Designing a minibinder against a putative integron gene cassette protein

The target is a bacterial protein annotated as a putative integron gene cassette protein.

Target sequence: MTEGWLDDNYLILFDEHEVQAASDRYRIADWLPGYRVIGLWGWDDLVVCDSLTRVFTVPTVPIDSEYLAPFELPVGPSLKTDPRYTGRVKWYVKPVVFGGDPAIEENISWISLDHHAELVVWWNTRYRQIKNGGKS

The starting binder has 70 residues and four helices: SARETYERMLEEGASEDEIVEFLRPVFEKFFADIGLGEPESEETIRYMLRGNERRQIIILLDLADEIAEQ

Folding the sequences together gives this model.
Amino acid sequence: MTEGWLDDNYLILFDEHEVQAASDRYRIADWLPGYRVIGLWGWDDLVVCDSLTRVFTVPTVPIDSEYLAPFELPVGPSLKTDPRYTGRVKWYVKPVVFGGDPAIEENISWISLDHHAELVVWWNTRYRQIKNGGKS
Amino acid sequence: SARETYERMLEEGASEDEIVEFLRPVFEKFFADIGLGEPESEETIRYMLRGNERRQIIILLDLADEIAEQ
């Protein structure tokens, strides 16, 4: 795993051997079939690629194809390391789409990647339930 | 749709105050309908409009439109 600042945005990129485990932890196949999770951009977005190796960002909540945006991976990135954030991910305790206030510190936490993936899965399950009126 | 109205307001150069007046009742109804949490305050909505959180506004409006169609 490579991580650090690319200008003003924090980038996390999984090594090739980590991509399948990350994709499984985020359950990407449930939300975006045919995609793999290759990293995180600005903590709020997953970096994903499709079967044609095209790269996109998508919000962690919601992971929905409607919100995919083309993303250019940096070539040979020179990331600035930051010990304050190494191995940590910013998480809105209550996601903004569900009424969380992004401006208050009480709604911001710094968590492990494993915990982040669990929360992303939980909230995307809630998102789908609401979007489908409780139908699965 | 609420999303289409919001996007039209942006295209027409509606003021932040006009956009907030539109968004607030939409969010109030949405959160009442789903029974989860409380809508963002006017101050929070202005914060979202001024920053990179505009995408979250779109997502909220899309979900509100989806619920209204149920």
């Amino acid at each position: 795993m490579t991580e650090g600042w690319l200008d003003d945005n924090y980038l996390i990129l999984f090594d090739e051997h980590e991509v399948q485990a990350a994709s499984d932890r985020y359950r990407i196949a449930d939300w975006l079939p045919g995609y793999r999770v290759i990293g995180l951009w600005g903590w709020d977005d997953l970096v994903v690629c499709d079967s044609l190796t095209r790269v996109f960002t998508v919000p962690t909540v919601p992971i929905d194809s409607e919100y995919l945006a083309p993303f250019e991976l940096p070539v040979g990135p020179s990331l600035k390391t930051d010990p304050r954030y190494t191995g940590r991910v910013k998480w809105y305790v209550k996601p903004v789409v569900f009424g969380g206030d992004p401006a208050i510190e009480e709604n911001i936490s710094w968590i492990s990647l494993d915990h982040h993936a669990e929360l992303v899965v939980w909230w995307n399950t809630r998102y789908r339930q609401i979007k489908n009126g409780g139908k699965s | 749709s609420a999303r289409e109205t919001y996007e039209r307001m942006l295209e027409e150069g509606a003021s932040e105050d006009e956009i907030v007046e539109f968004l607030r009742p939409v969010f109030e109804k949405f959160f009442a309908d789903i029974g989860l949490g409380e809508p963002e305050s006017e101050e929070t909505i202005r914060y979202m409009l001024r920053g990179n959180e505009r995408r979250q506004i779109i997502i909220l409006l899309d979900l509100a439109d989806e619920i209204a169609e149920q």

The site centres on a target loop carrying the hydrophobic run Val96, Val97 and Phe98, followed by Gly99, Asp101, Pro102 and Ala103. A target helix adds Arg126, Tyr127, Ile130 and Lys131, while another patch offers Asp45, Pro59, Pro62, Glu66 and Tyr67.

All structures and outcomes here are computed, and none rests on a binding measurement. Each trial alters the baseline, meaning the best design so far, and is compared with it. Changed residues always belong to the binder, and the residues they touch belong to the target.

Trial 1. Gln56 to Asp changes a helix 4 residue that rests against target Val96. Predicted affinity rises, and the variant becomes the baseline. Asp56 still touches Val96, so the contacts do not explain the gain. Because the change comes alone, however, the credit belongs to this shorter, negatively charged side chain.

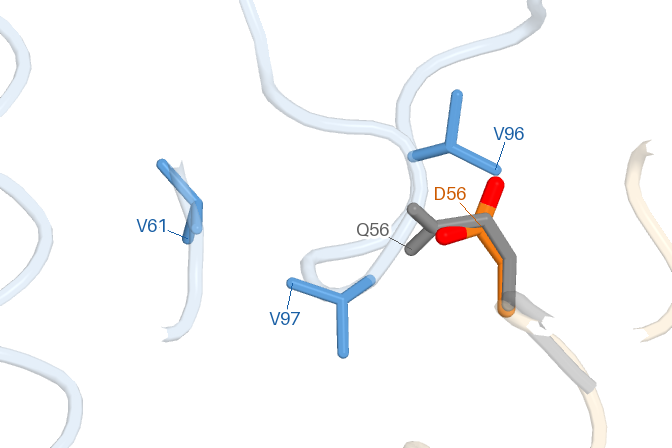
Gln56 to Asp near target Val61, Val96 and Val97, with the old side chain gray, the new one orange and target residues blue. The close-ups each come from a single predicted structure, whose polar contacts are dashed; the text follows the consensus of the predictions, so the two can differ.

Trial 2. Leu36 to Met changes a loop residue lying on target Phe98, and Thr44 to Ala changes a helix 3 residue hydrogen-bonded to Asp101. Computed binding goes up, and both are kept. Met36 reaches target Trp123 and Arg126, Ala44 only grazes Asp101, and binder Met48 gains contact with Pro102. The longer, flexible methionine may repay the lost hydrogen bond, though neither change is tested alone.

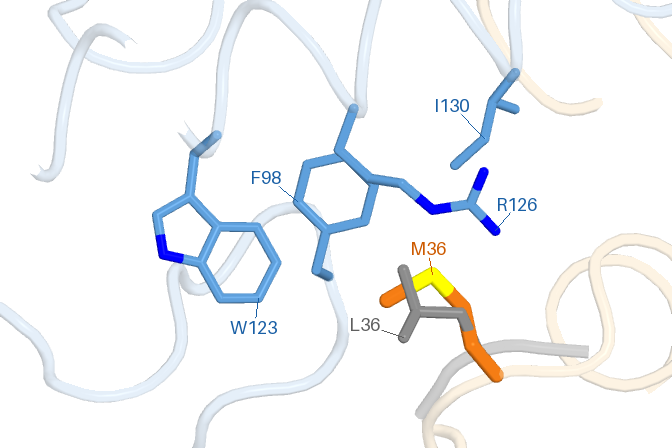
Leu36 to Met among target Phe98, Trp123, Arg126 and Ile130.

Trial 3. Glu40 to Pro, Ala44 to Ser and Asp56 to Gln come together. Loop residue Glu40 lies against target Gly99, Ala44 grazes Asp101, and Asp56 touches Val96. Predicted affinity falls, so the baseline stands. Ser44 hydrogen-bonds to Asp101, but Pro40 has no lasting contact, and binder Met48 loses Val96 and Pro102. Undoing the gain of trial 1 probably contributes.

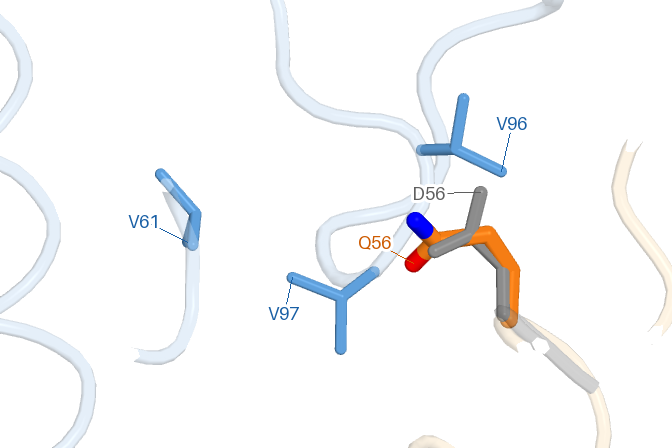
Asp56 to Gln beside target Val61, Val96 and Val97.

Trial 4. Ala44 to Val, beside target Asp101, accompanies Leu63 to Tyr, where helix 4 nestles against Tyr127, Ile130 and Lys131. The pair is predicted to destabilize the complex severely and is dropped. The variant cannot be placed reliably on the target, so its contacts are unknown. A tyrosine ring may crowd the leucine's space, and the β-branched valine may suit its helix poorly.

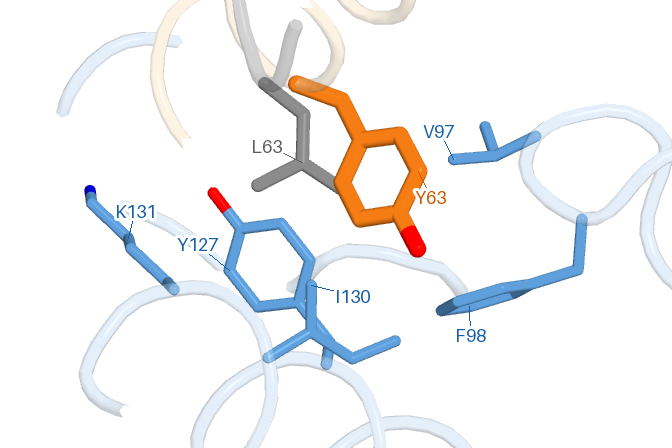
Leu63 to Tyr, laid onto the earlier design's pose, with target Tyr127, Ile130 and Lys131.

Trial 5. Glu40 to Lys changes the neighbour of target Gly99, and Leu63 to Ile changes the contact with Tyr127, Ile130 and Lys131. Computed binding goes down sharply, and neither is kept. Lys40 hydrogen-bonds to the backbone of Val96 and Gly100, but Ile63 retains only Tyr127, and binder Met48 loses Pro102. Since isoleucine matches leucine in size, the lost packing suggests that shape matters at position 63.

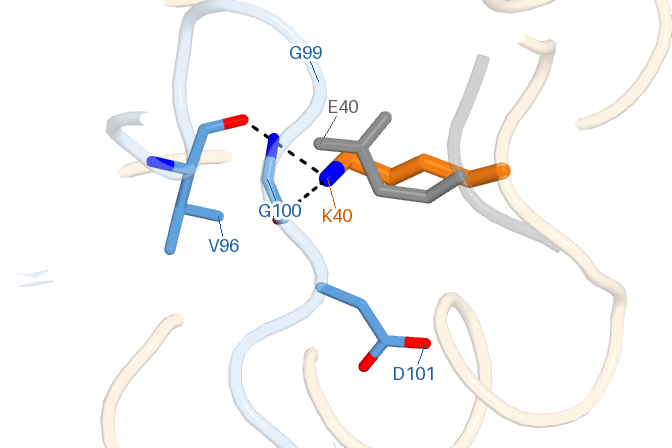
Glu40 to Lys near target Val96, Gly99, Gly100 and Asp101.

Trial 6. Arg55 to Asn and Asp62 to Met both lie in helix 4. Arg55 forms a salt bridge with target Asp45 and leans on Pro59, while Asp62 hydrogen-bonds to Tyr67 near the like-charged target Glu66. Predicted affinity falls steeply, leaving the baseline in place. No dependable bound arrangement emerges. Losing the salt bridge and hydrogen bond probably outweighs any relief from charge repulsion.

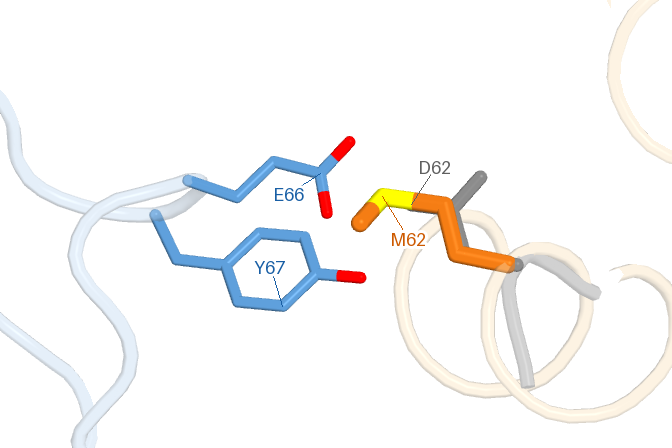
Asp62 to Met, laid onto the earlier design's pose, with target Glu66 and Tyr67.

Trial 7. Glu38 to Pro and Glu40 to Pro alter the binder loop beside target Gly99, which Glu38 brushes and Glu40 rests against. The pair is predicted to boost binding and joins the baseline. Both prolines touch the target only lightly. The backbone of binder Met36 gains a hydrogen bond to Lys94, although binder Met48 loses Pro102. Proline restricts backbone motion and may hold this loop in a shape suited to binding.

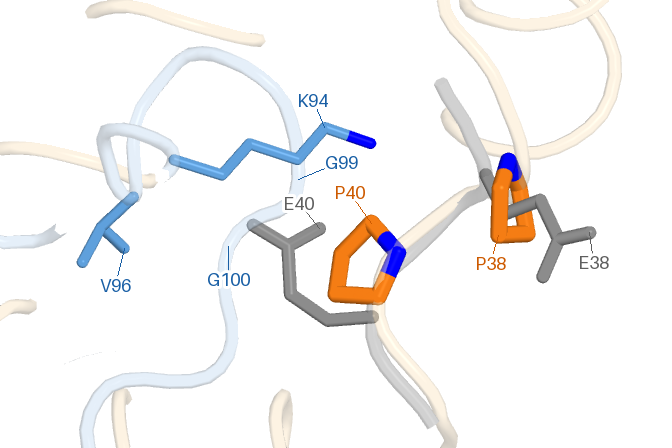
Glu38 to Pro and Glu40 to Pro near target Lys94, Val96, Gly99 and Gly100.

Trial 8. The changes are Pro38 to Asp, Tyr47 to Trp and Glu53 to Phe. Pro38 skims target Lys94 and Gly99, Tyr47 in helix 3 covers Pro102 and Ala103, and loop residue Glu53 touches Pro102. Computed binding stays about level, and the baseline is retained. Asp38 grazes Lys94, Trp47 keeps the tyrosine's partners, Phe53 adds Tyr92 and Val96, and binder Met48 regains Pro102. The extra packing brings no net gain, perhaps because losing a proline or enlarging residue 47 offsets it.

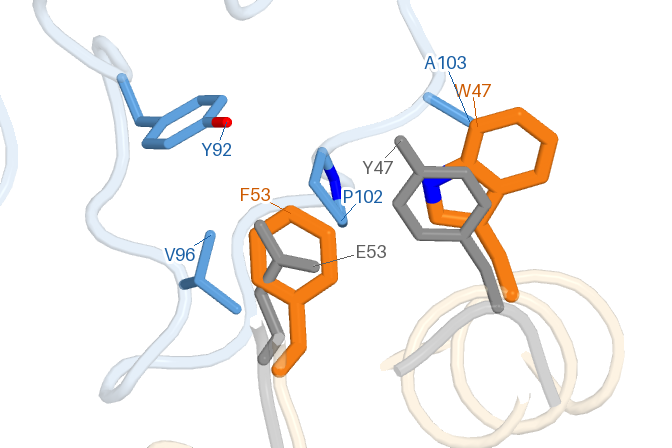
Glu53 to Phe and Tyr47 to Trp with target Tyr92, Val96, Pro102 and Ala103.

Trial 9. Tyr47 to Leu replaces the ring on target Pro102 and Ala103, and Ile59 to Val changes a helix 4 residue set against Pro62, Tyr67 and Val97. Together they are predicted to diminish binding and are discarded. Val59 keeps the same partners with less bulk, while Leu47 merely brushes Ala103. Aromatic rings stack well on proline, so losing that pairing is a plausible cost.

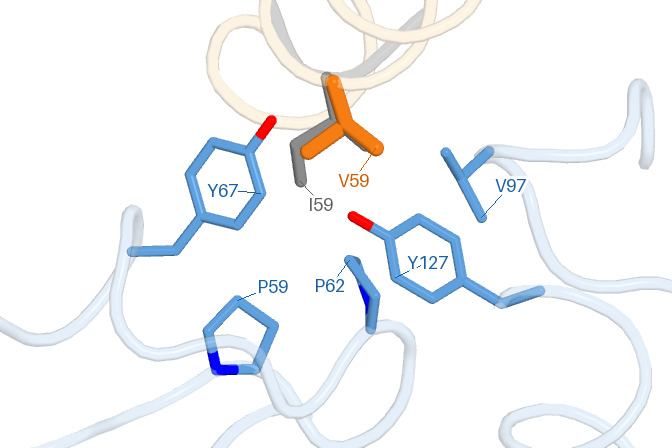
Ile59 to Val among target Pro59, Pro62, Tyr67, Val97 and Tyr127.

Trial 10. Glu11 to Ala in helix 1 and Ile19 to Val in helix 2 affect residues without lasting target contacts, while Glu53 to Leu changes one touching Pro102. Predicted affinity rises, and all three carry forward. Leu53 stays on Pro102, the other two remain off the interface, and binder Asp56 gains Val97. Leucine may suit this nonpolar spot better than glutamate, but the other changes could also help.

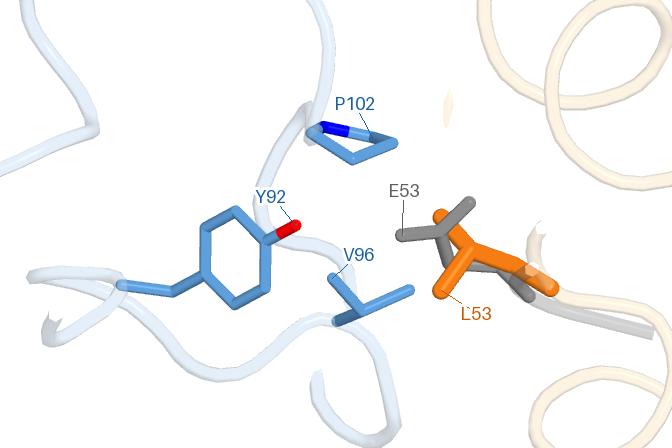
Glu53 to Leu near target Tyr92, Val96 and Pro102.

Trial 11. Phe31 to Tyr, Ala44 to Gly and Arg55 to His are combined. Phe31 in helix 2 sits on target Phe98 and Gly99, Ala44 skims Asp101 and Pro102, and Arg55 engages Asp45 and Pro59. Computed binding goes down a long way, and the set is dropped. The modelled placement is too uncertain to assign contacts. Histidine probably cannot keep the salt bridge, glycine may loosen helix 3, and the tyrosine hydroxyl may be costly to bury.

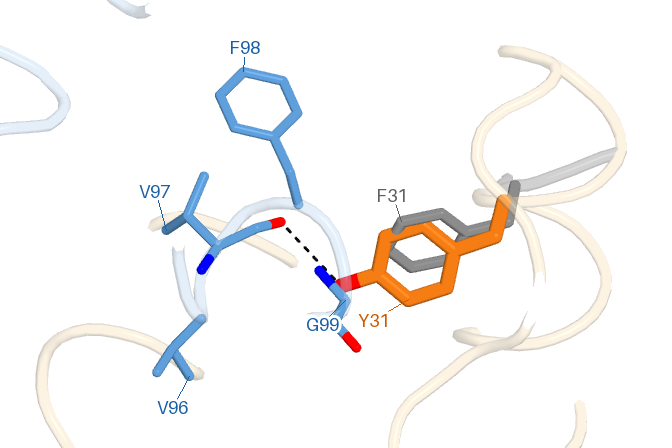
Phe31 to Tyr with target Val96, Val97, Phe98 and Gly99.

Trial 12. Tyr47 to Trp and Leu53 to Met change two neighbours of target Pro102, with Tyr47 also touching Ala103. Predicted affinity falls sharply, so the baseline holds. Trp47 keeps both partners and Met53 adds Tyr92 and Val96, while binder Met36 loses Arg126. These contacts do not readily explain so large a loss, especially as Trp47 is tolerated in the combination of trial 8.

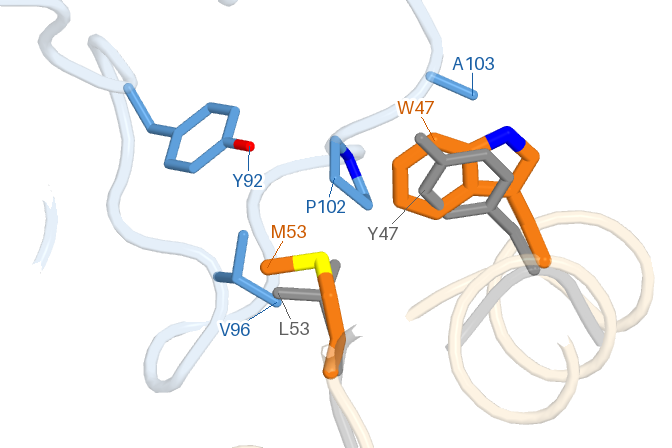
Leu53 to Met and Tyr47 to Trp with target Tyr92, Val96, Pro102 and Ala103.

Trial 13. Ile34 to Thr changes a helix 2 residue against target Ile130, and Asp56 to Gln changes the contact with Val96 and Val97. The pair is predicted to destabilize the complex greatly and is set aside. Thr34 only grazes Ile130, Gln56 loses Val97, and binder Met36 trades Trp123 for Ile130. In light of trials 1 and 3, glutamine at position 56 is a likely contributor.

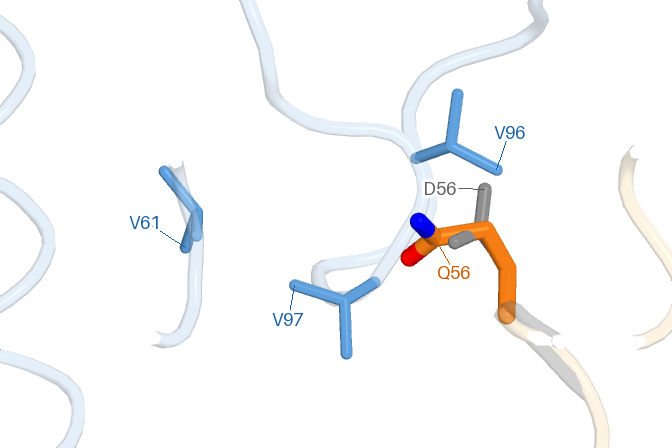
Asp56 to Gln near target Val61, Val96 and Val97.

Trial 14. Ala2 to Phe in helix 1 and Phe30 to Leu in helix 2 alter residues with no persistent target contact. Computed binding is essentially unchanged, and neither is adopted. Both new side chains also stay off the interface, which may explain the flat result, although binder Leu63 loses Tyr127.

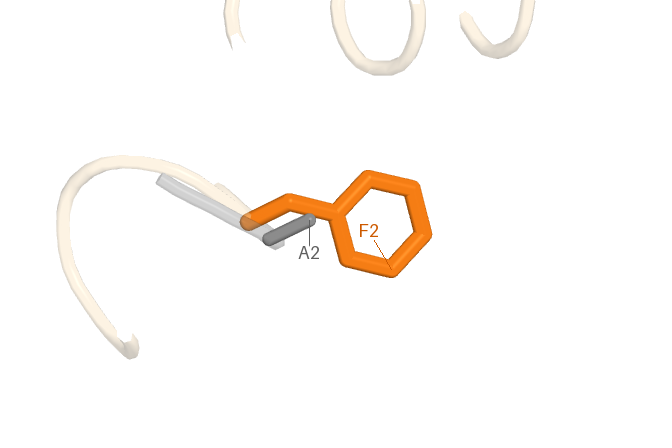
Ala2 to Phe, with no target residue close enough to be drawn.

Trial 15. Ser41 to Glu, Ala44 to Asn and Leu60 to Ile come together. Loop residue Ser41 brushes target Asp101, Ala44 skims Asp101 and Pro102, and Leu60 in helix 4 rests on Val97. Predicted affinity holds roughly steady, and the baseline stays. Glu41 has no lasting contact, Asn44 hydrogen-bonds to Asp101, and Ile60 keeps Val97. Binder Phe31 gains Val97, and binder Ile34 gains Phe98 and a backbone hydrogen bond to Arg126. The new hydrogen bonds may do little more than replace bonds to water.

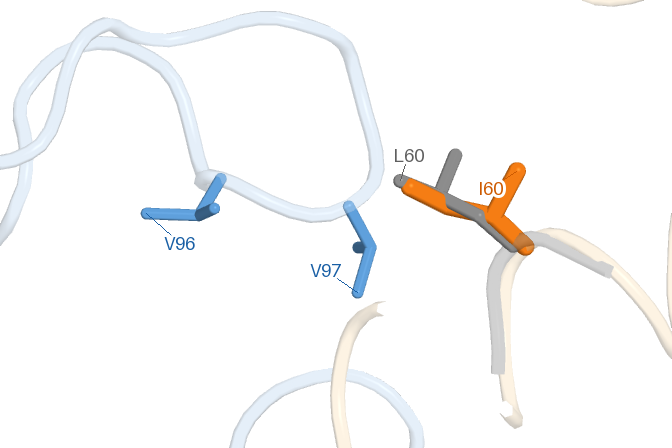
Leu60 to Ile beside target Val96 and Val97.

Trial 16. Leu10 to Ile in helix 1 and Phe30 to Leu, both off the interface, accompany Ile34 to Thr, which changes the contact with target Ile130. The set is predicted to stabilize the complex and is kept. Thr34 rests on Ile130, while the other two still lack steady contacts. Binder Met36 and Leu63 both gain Ile130, the former giving up Trp123 and Arg126 and the latter Tyr127. Repacking around Ile130 may underlie the gain, and the contrast with trial 13 shows why Thr34 cannot be judged from one combination.

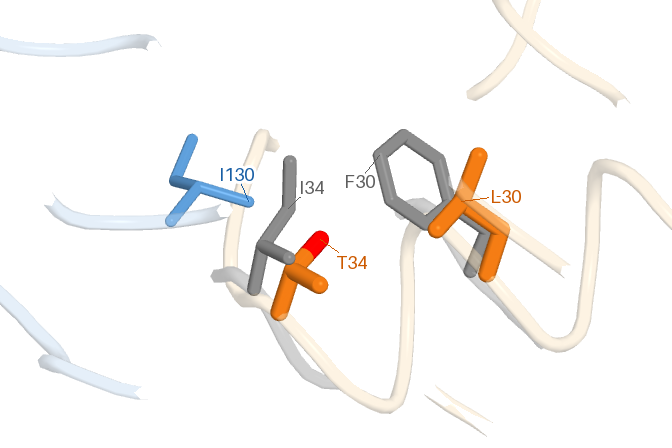
Ile34 to Thr and Phe30 to Leu with target Ile130.

The design from trial 16 is the best overall, with predicted affinity far above the start and a confidently modelled interface. It carries Leu10 to Ile, Glu11 to Ala, Ile19 to Val, Phe30 to Leu, Ile34 to Thr, Leu36 to Met, Glu38 to Pro, Glu40 to Pro, Thr44 to Ala, Glu53 to Leu and Gln56 to Asp.

Final sequence: SARETYERMIAEGASEDEVVEFLRPVFEKLFADTGMGPPPSEEAIRYMLRGNLRRDIIILLDLADEIAEQ

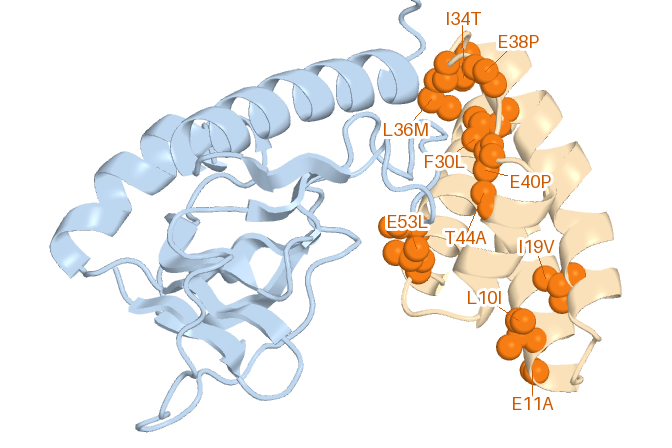
The final complex, with the target pale blue, the binder pale orange and side chains that differ from the start as orange spheres.

The predictions favor a binder that covers the target's central loop with largely nonpolar side chains: Phe31 and Met36 on target Phe98, Met48 on Val96, Ile59 and Leu60 on Val97, and Tyr47 and Leu53 on Pro102. Binder Thr34, Met36 and Leu63 gather around target Ile130. The favored designs also keep polar anchors, with binder Arg55 paired to target Asp45 and binder Asp62 to target Tyr67, along with prolines at binder positions 38 and 40 and a small alanine at 44. Aspartate over glutamine at 56 is the only preference isolated by a single change.

The cautions all come from combined changes. The predictions disfavor replacing Arg55, putting tyrosine or isoleucine at 63, shrinking residues 47 and 59 together, and pairing Trp47 with Met53. Added contacts do not reliably raise predicted affinity, so what these results favor is well-fitted packing with the polar anchors left intact.